# Fitting a small helical binder to acyl carrier protein

How do you grip a surface that is both greasy and acidic? This site on acyl carrier protein sets methionine, isoleucine and phenylalanine among aspartates and glutamates, with an arginine on either flank. A binder has to cover the nonpolar side chains while accommodating the charges beside them.

The target sequence: MPETIEERVLKVIAKTQRIPVETVTPQSSFEELGIDSMDSINILFDLESEFEVEIDDEQARHIRYVHEMIAGVTKLLEAKEKASQES

The starting design, a 94-residue minibinder: PSAIERALEKLLARFDEETAERLRPVLREIIEEYREIVRRYDLTEDEKEDLRKAIAEKYAPELKEGLNEKQTFKLLRNTMRLMLLVDEEVAREQ

Computed backbone of the complex, before any changes:
């Protein structure tokens, strides 16, 4: 049974921050998880590696909640899948 | 020129000449400091991540001088990307 995009994003954040995955929810804020700006940059690199996508700097700069990362990755993967189906 | 030097000059091209000339030696110092440590020590991926963050934090006040928040985020993200390119360089040597 494949993991959802949400589950994979939560695991990446938890691994990068070295915190239990159960403490990371879509509703979690970066502030409440102790994620500073450098931490968020590392998470972005790990997400780009995990999903093989490029996350735009301007949109990434404004992210403050886990659900925003999930939404951004989901949108990029949906675009990637559509391009693949049309080939 | 190396992939790291090309990435460095591409990053600097986003700034005016005065800022670029200020940043160039700082970014080169960051790259060299990181390269020397990762070549000398057999660091885990977690240790390299911690080191990249620590180096970025050490130089952040000097890097941020005269920059707005948007420029600062972009510069810091690309500074860390330059260190990731060093990881690739060192990996190829091994």
């Amino acid at each position: 049974m494949p993991e959802t995009i949400e589950e994979r994003v939560l695991k990446v954040i938890a691994k990068t921050q070295r915190i239990p995955v159960e403490t990371v929810t879509p509703q979690s804020s970066f502030e409440e998880l102790g994620i500073d700006s450098m931490d968020s940059i590392n998470i972005l690199f790990d997400l780009e590696s995990e999903f093989e996508v490029e996350i735009d700097d301007e949109q990434a700069r404004h992210i403050r909640y886990v659900h925003e990362m999930i939404a951004g990755v989901t949108k990029l993967l949906e675009a990637k899948e559509k391009a693949s189906q049309e080939s | 020129p190396s992939a790291i030097e090309r990435a460095l000059e591409k990053l600097l091209a986003r700034f005016d000449e005065e800022t670029a000339e200020r940043l160039r030696p700082v970014l080169r110092e960051i790259i060299e400091e990181y390269r020397e440590i990762v070549r000398r020590y057999d660091l885990t991926e977690d240790e390299k991540e911690d080191l990249r963050k620590a180096i970025a934090e050490k130089y952040a006040p000097e890097l941020k001088e005269g920059l707005n928040e948007k420029q600062t985020f972009k510069l810091l993200r690309n500074t860390m990307r330059l260190m990731l390119l060093v990881d690739e360089e060192v990996a190829r040597e091994q």

The binder meets the target with its third and fourth helices. Every mutation below is in the binder, and each mutant is built on the best design so far and compared with it. All structures and verdicts on binding come from computation, with nothing measured.

## Glu57→Asp

Binder Glu57, in helix 3, rests against target Met38, close to the like charge of target Asp36. In the model, does shortening it to Asp tighten or loosen the complex? It loosens it.

Asp only grazes Met38, though binder Met80 now touches that residue. The likely problem is that Asp gives up packing while keeping a negative charge in an acidic neighborhood.

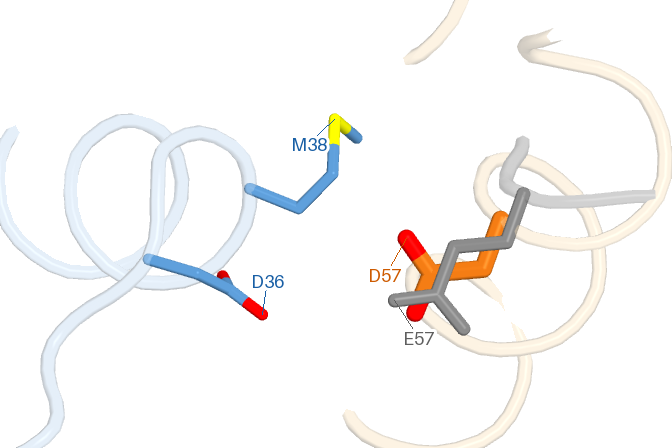
Glu57→Asp beside target Asp36 and Met38, with the old side chain gray, the new one orange and target residues blue. Dashes in these pictures mark polar contacts in a single prediction; the text counts only contacts that most of the models share.

## Glu57→Gln

Gln has the length of Glu57 without the charge that faces target Asp36. Does this swap reduce predicted affinity? No, affinity seems to rise sharply, and this becomes the best design so far.

Gln merely brushes target Asp36 and Met38, so the gain probably comes from removing repulsion.

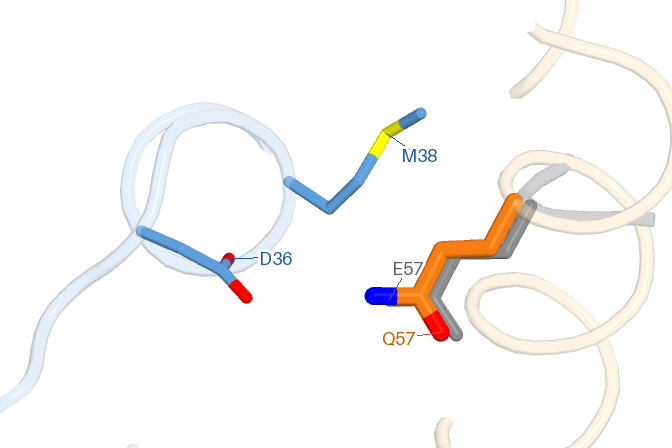
Glu57→Gln with target Asp36 and Met38.

## Phe73→Gly and Arg77→Ala

In helix 4, Phe73 lies against target Ile41, Asp57, Ala60 and Arg61. Arg77 covers target Ile41 and Phe45, forms salt bridges with Glu48 and Asp57, and hydrogen-bonds to the backbone of Ile55. With Gly and Ala in their places, is the mutant predicted to bind more tightly? No, far less tightly.

The model finds no convincing placement for the binder. Losing two large, central side chains probably hollows out the interface, though their shares cannot be separated.

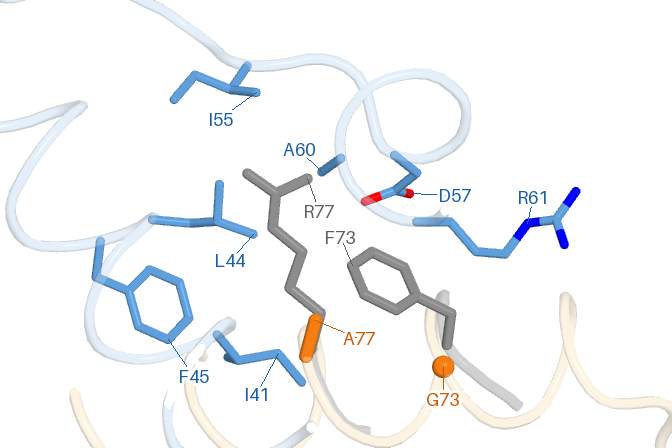
Phe73→Gly and Arg77→Ala laid onto the earlier pose, near target Ile41, Phe45, Asp57 and Arg61.

## Arg77→His

Arg77 touches both the target's nonpolar patch and its acids. Is His here a predicted downgrade? Yes, a large one.

No reliable bound structure emerges. Shorter and mostly neutral, His probably cannot span the same partners.

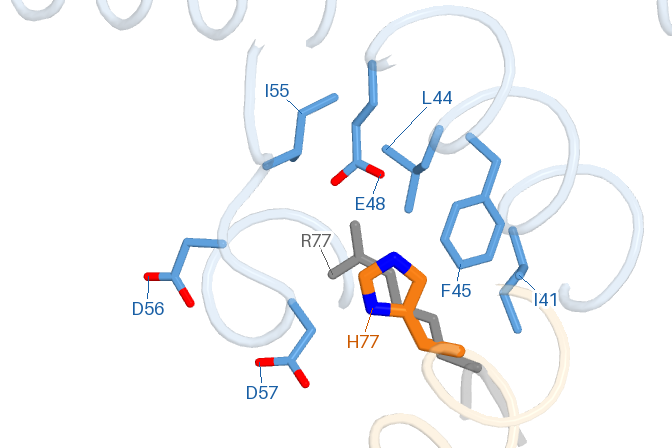
Arg77→His among target Ile41, Phe45, Glu48 and Asp57.

## Lys53→Arg

Lys53, in helix 3, pairs with target Asp36 and Asp39 and leans on Met38. Does Arg tighten or loosen the modelled complex? It loosens it greatly.

Arg keeps all those contacts, while binder Lys74 loses a salt bridge to target Asp57. The contacts do not readily explain so large a drop.

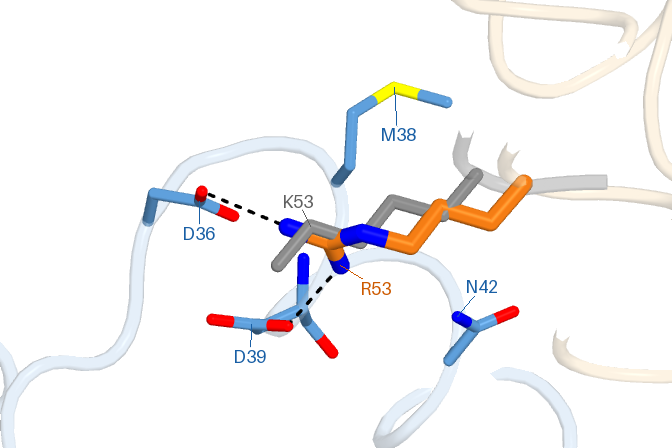
Lys53→Arg with target Asp36, Met38 and Asp39.

## Arg77→Asn

Does putting Asn in place of Arg77, with its salt bridges to target Glu48 and Asp57, reduce predicted affinity? Yes, it seems to fall steeply.

The binder's position becomes uncertain. Asn presumably offers too little reach for the acids and too little nonpolar surface for target Ile41 and Phe45.

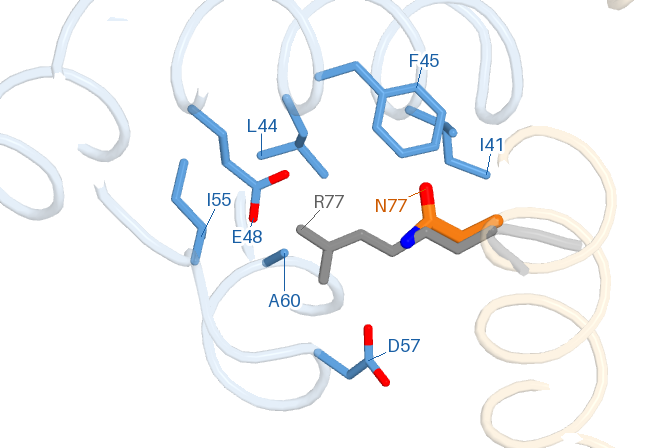
Arg77→Asn laid onto the earlier pose, near target Ile41, Phe45, Glu48 and Asp57.

## Lys70→Ala and Lys74→His

In helix 4, Lys70 skims target Glu58 and Arg61, and Lys74 forms a salt bridge with target Asp57. Is the double mutant expected to bind more tightly? Yes, and both mutations carry forward in the new best design so far.

Ala70 settles against Arg61, while His74 touches and hydrogen-bonds to Asp57. Removing a positive charge beside Arg61 may help, but either mutation could be responsible.

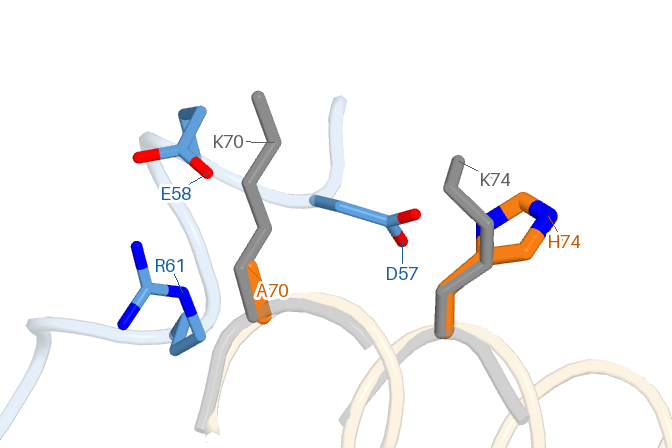
Lys70→Ala and Lys74→His with target Asp57, Glu58 and Arg61.

## Glu49→Lys and Ala70→Glu

Glu49, in helix 3, pairs with target Arg18 and touches Asn42, but sits near target Asp46. Ala70 meets target Arg61. Is switching them to Lys and Glu a predicted downgrade? No, essentially a lateral move, so neither is kept.

Lys49 trades Arg18 for a salt bridge with target Asp46 and still touches Asn42. Glu70 lands near the like charge of target Glu58. The effects may be small, or may cancel.

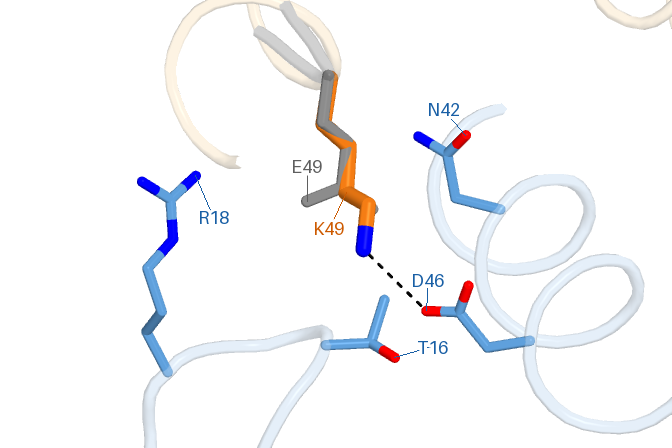
Glu49→Lys with target Arg18, Asn42 and Asp46.

## His74→Arg and Arg77→Trp

His74 hydrogen-bonds to target Asp57, and Arg77 links that acid to the nonpolar patch. Do Arg74 and Trp77 tighten or loosen the computed complex? Neither; it holds about as well, and the best design so far stands.

Trp spreads over target Ile41, Leu44, Phe45, Ile55, Asp57 and Ala60. Arg74 forms a salt bridge with Asp57, while binder Glu49 loses its own with target Arg18. Broad packing may make up for Arg77's polar bonds, perhaps with help from Arg74.

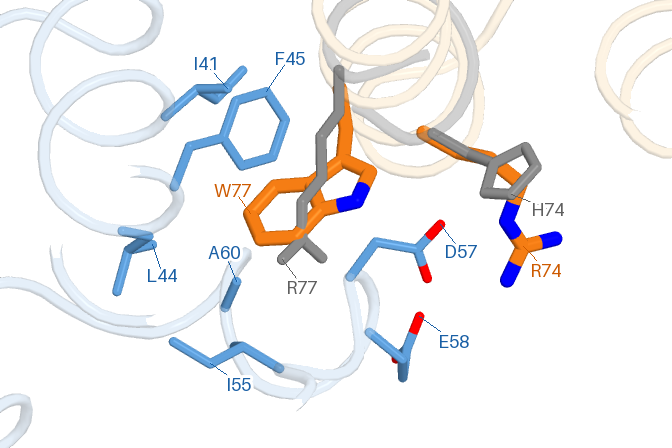
His74→Arg and Arg77→Trp with target Ile41, Leu44, Phe45 and Asp57.

## Gln57→Tyr

Gln57 makes only glancing contact with target Asp36 and Met38. Does Tyr reduce predicted affinity? No, affinity seems steady, and Gln stays.

Tyr hydrogen-bonds to Asp36 and packs against Met38 without an evident payoff. That suggests what matters most here is the absence of negative charge.

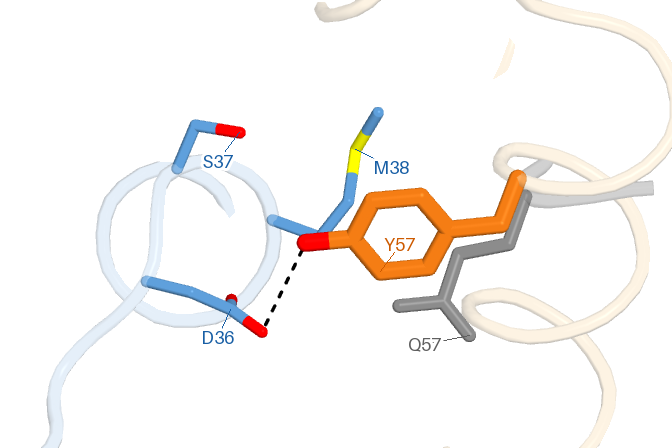
Gln57→Tyr with target Asp36 and Met38.

## Arg77→Pro and Arg81→Leu

Arg77 and Arg81, a helical turn apart, both touch target Phe45 and pair with Glu48. With Pro and Leu instead, is the mutant predicted to bind more tightly? No, much less tightly.

The model cannot place the binder with confidence. Both salt bridges to Glu48 become impossible, and proline may distort helix 4.

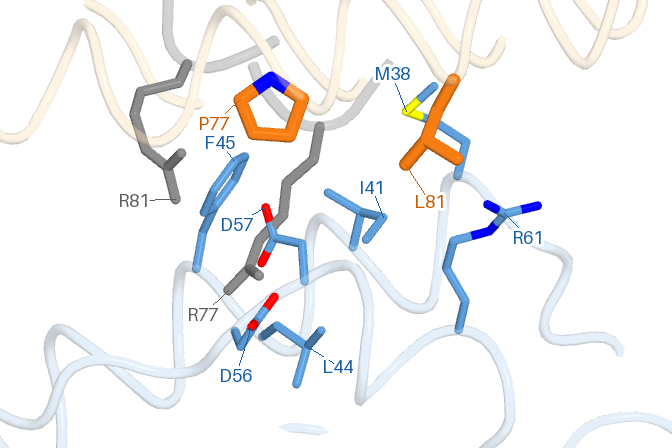
Arg77→Pro and Arg81→Leu near target Ile41, Leu44 and Phe45.

## Arg77→Leu and Leu84→Trp

Arg77 bonds to the target's acids and, like Leu84 farther along helix 4, rests on target Phe45. Are Leu77 and Trp84 a predicted downgrade? Yes, a severe one.

Both still touch Phe45, and Leu77 keeps target Ile41, but the polar bonds at 77 are gone. Despite some new packing elsewhere, binder Glu49 and Lys53 lose salt bridges to target Arg18 and Asp36. Leu may be too small to compensate, or Trp84 may shift the fit.

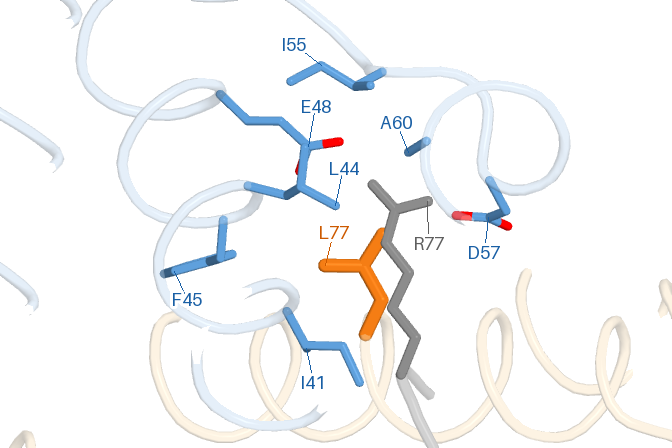
Arg77→Leu with target Ile41, Phe45, Glu48 and Asp57.

## Ala56→Lys

Ala56, in helix 3, sits against target Met38. Does Lys tighten or loosen the modelled complex? It loosens it drastically.

No dependable pose remains. A long, charged side chain probably has no room where a methyl group meets the methionine.

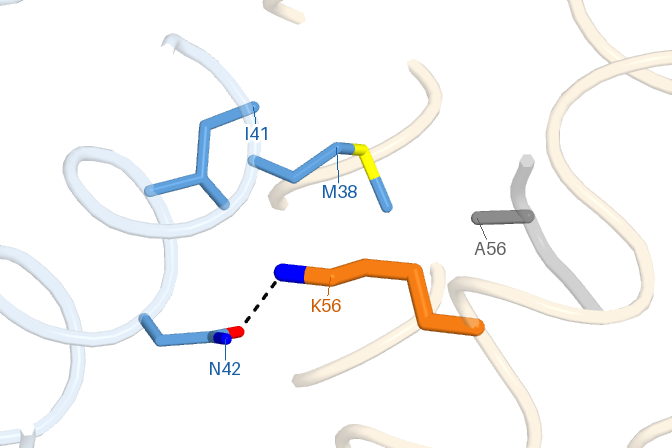
Ala56→Lys with target Met38, Ile41 and Asn42.

## Glu69→Asp

Glu69, in helix 4, forms a salt bridge with target Arg61. Does Asp reduce predicted affinity? No, it seems about level, and Glu stays.

The shorter acid hardly reaches Arg61, which suggests that this bridge contributes little.

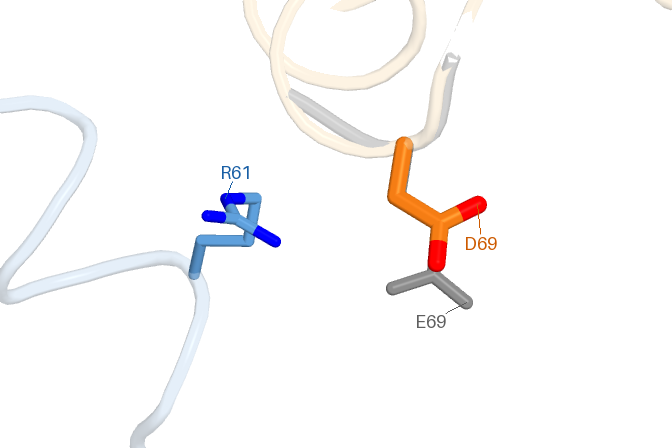
Glu69→Asp with target Arg61.

## Glu49→Gln and His74→Ala

Glu49 pairs with target Arg18, and His74 hydrogen-bonds to target Asp57. With Gln and Ala there, is the mutant expected to bind more tightly? No, about as tightly, and neither is adopted.

Gln49 hydrogen-bonds to the backbone of target Thr16 and keeps Asn42. Ala74 still touches target Asp57, which gains a salt bridge with binder Arg14. The original bonds appear replaceable.

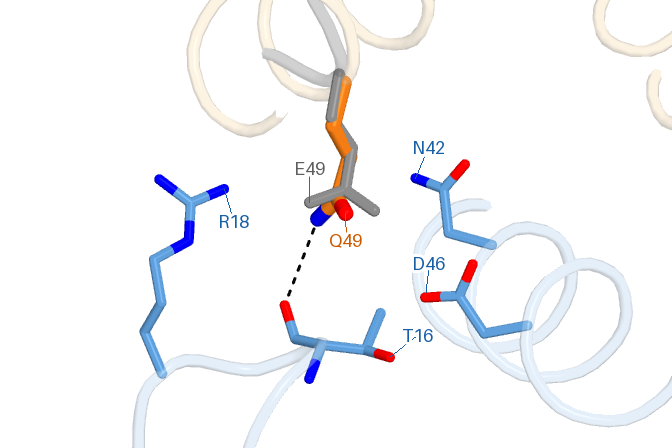
Glu49→Gln with target Thr16, Arg18, Asn42 and Asp46.

## Ala70→Asp

Ala70 lies against target Arg61. Is Asp a predicted downgrade? Yes, it is.

Asp keeps that contact and adds a salt bridge to Arg61, so the contacts do not explain the loss. Nearby target Glu58 might repel it, although the mutant carrying Glu70 alongside Lys49 holds level.

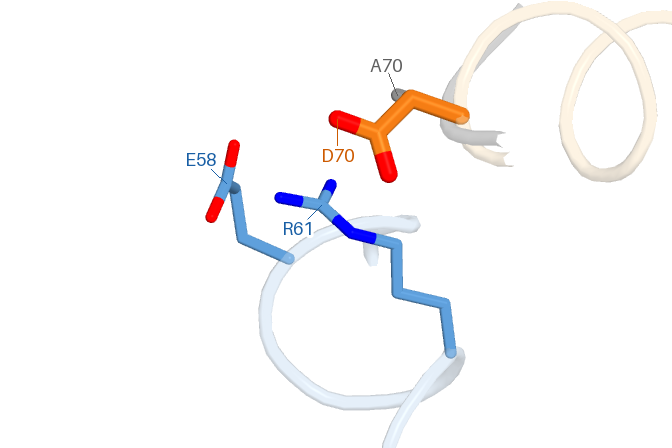
Ala70→Asp with target Glu58 and Arg61.

## Leu76→Pro

Leu76, in helix 4, packs against target Met38. Does Pro tighten or loosen the computed complex? It loosens it greatly.

The model settles on no trustworthy arrangement. Proline lacks the backbone NH that a helix needs, so it probably disturbs neighboring contacts as well as its own.

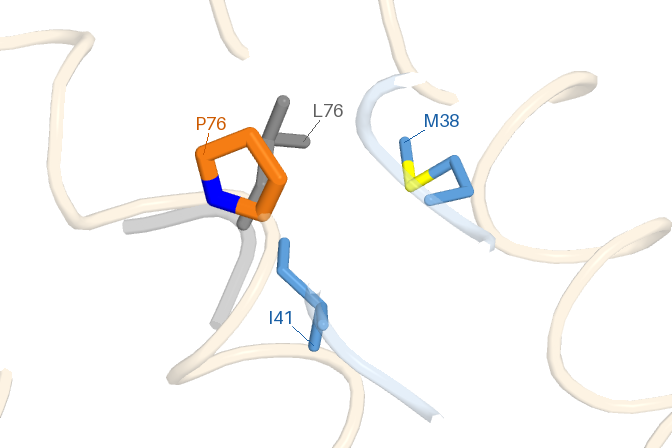
Leu76→Pro laid onto the earlier pose, near target Met38 and Ile41.

## Arg77→His, with Ala70 and His74 in place

Arg77 still bonds to target Glu48, Asp57 and the Ile55 backbone. In this background, does His reduce predicted affinity? Yes, it seems to drop, though less steeply than before.

This time His has a defined position against target Ile41, Phe45 and Asp57. It makes none of arginine's polar bonds, which likely accounts for the loss.

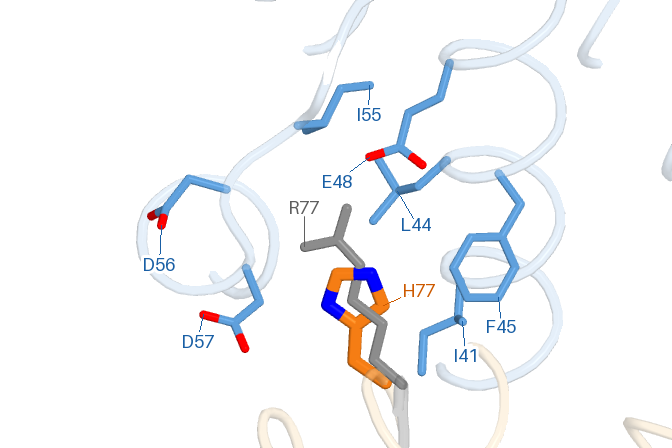
Arg77→His with target Ile41, Phe45, Glu48 and Asp57.

## The best design and what this target wants

The overall best carries Glu57→Gln, Lys70→Ala and Lys74→His. It is predicted to bind far better than the start, with a confidently modelled interface.

Its sequence: PSAIERALEKLLARFDEETAERLRPVLREIIEEYREIVRRYDLTEDEKEDLRKAIAQKYAPELKEGLNEAQTFHLLRNTMRLMLLVDEEVAREQ

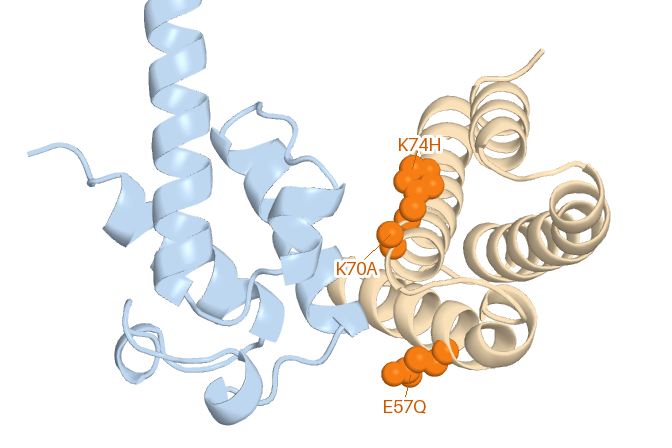
The final complex, with the target pale blue, the binder pale orange and side chains that differ from the start as orange spheres.

The predictions favor an intact helix 4 laid across target Met38, Ile41 and Phase45's nonpolar surface by binder Phe73, Leu76, Arg77, Met80, Arg81 and Leu84. Position 77 has the clearest needs: Arg both covers the patch and reaches the acids beyond it. Trp holds level when accompanied by Arg74, while every mutant with a smaller residue at 77 does worse.

On helix 3, they favor Lys over Arg at 53, facing target Asp36 and Asp39, a small residue at 56 against Met38, and a neutral one such as Gln or Tyr at 57. Toward the edges, Ala70 with His74 is a favored pair, and positions 49, 69 and 74 appear tolerant.

The things to avoid, by these predictions, are an acid at 57, Asp at 70, Lys at 56 and proline within helix 4. An extra hydrogen bond or salt bridge does not guarantee a gain: the largest modelled improvement comes from simply removing a charge that faces its own kind.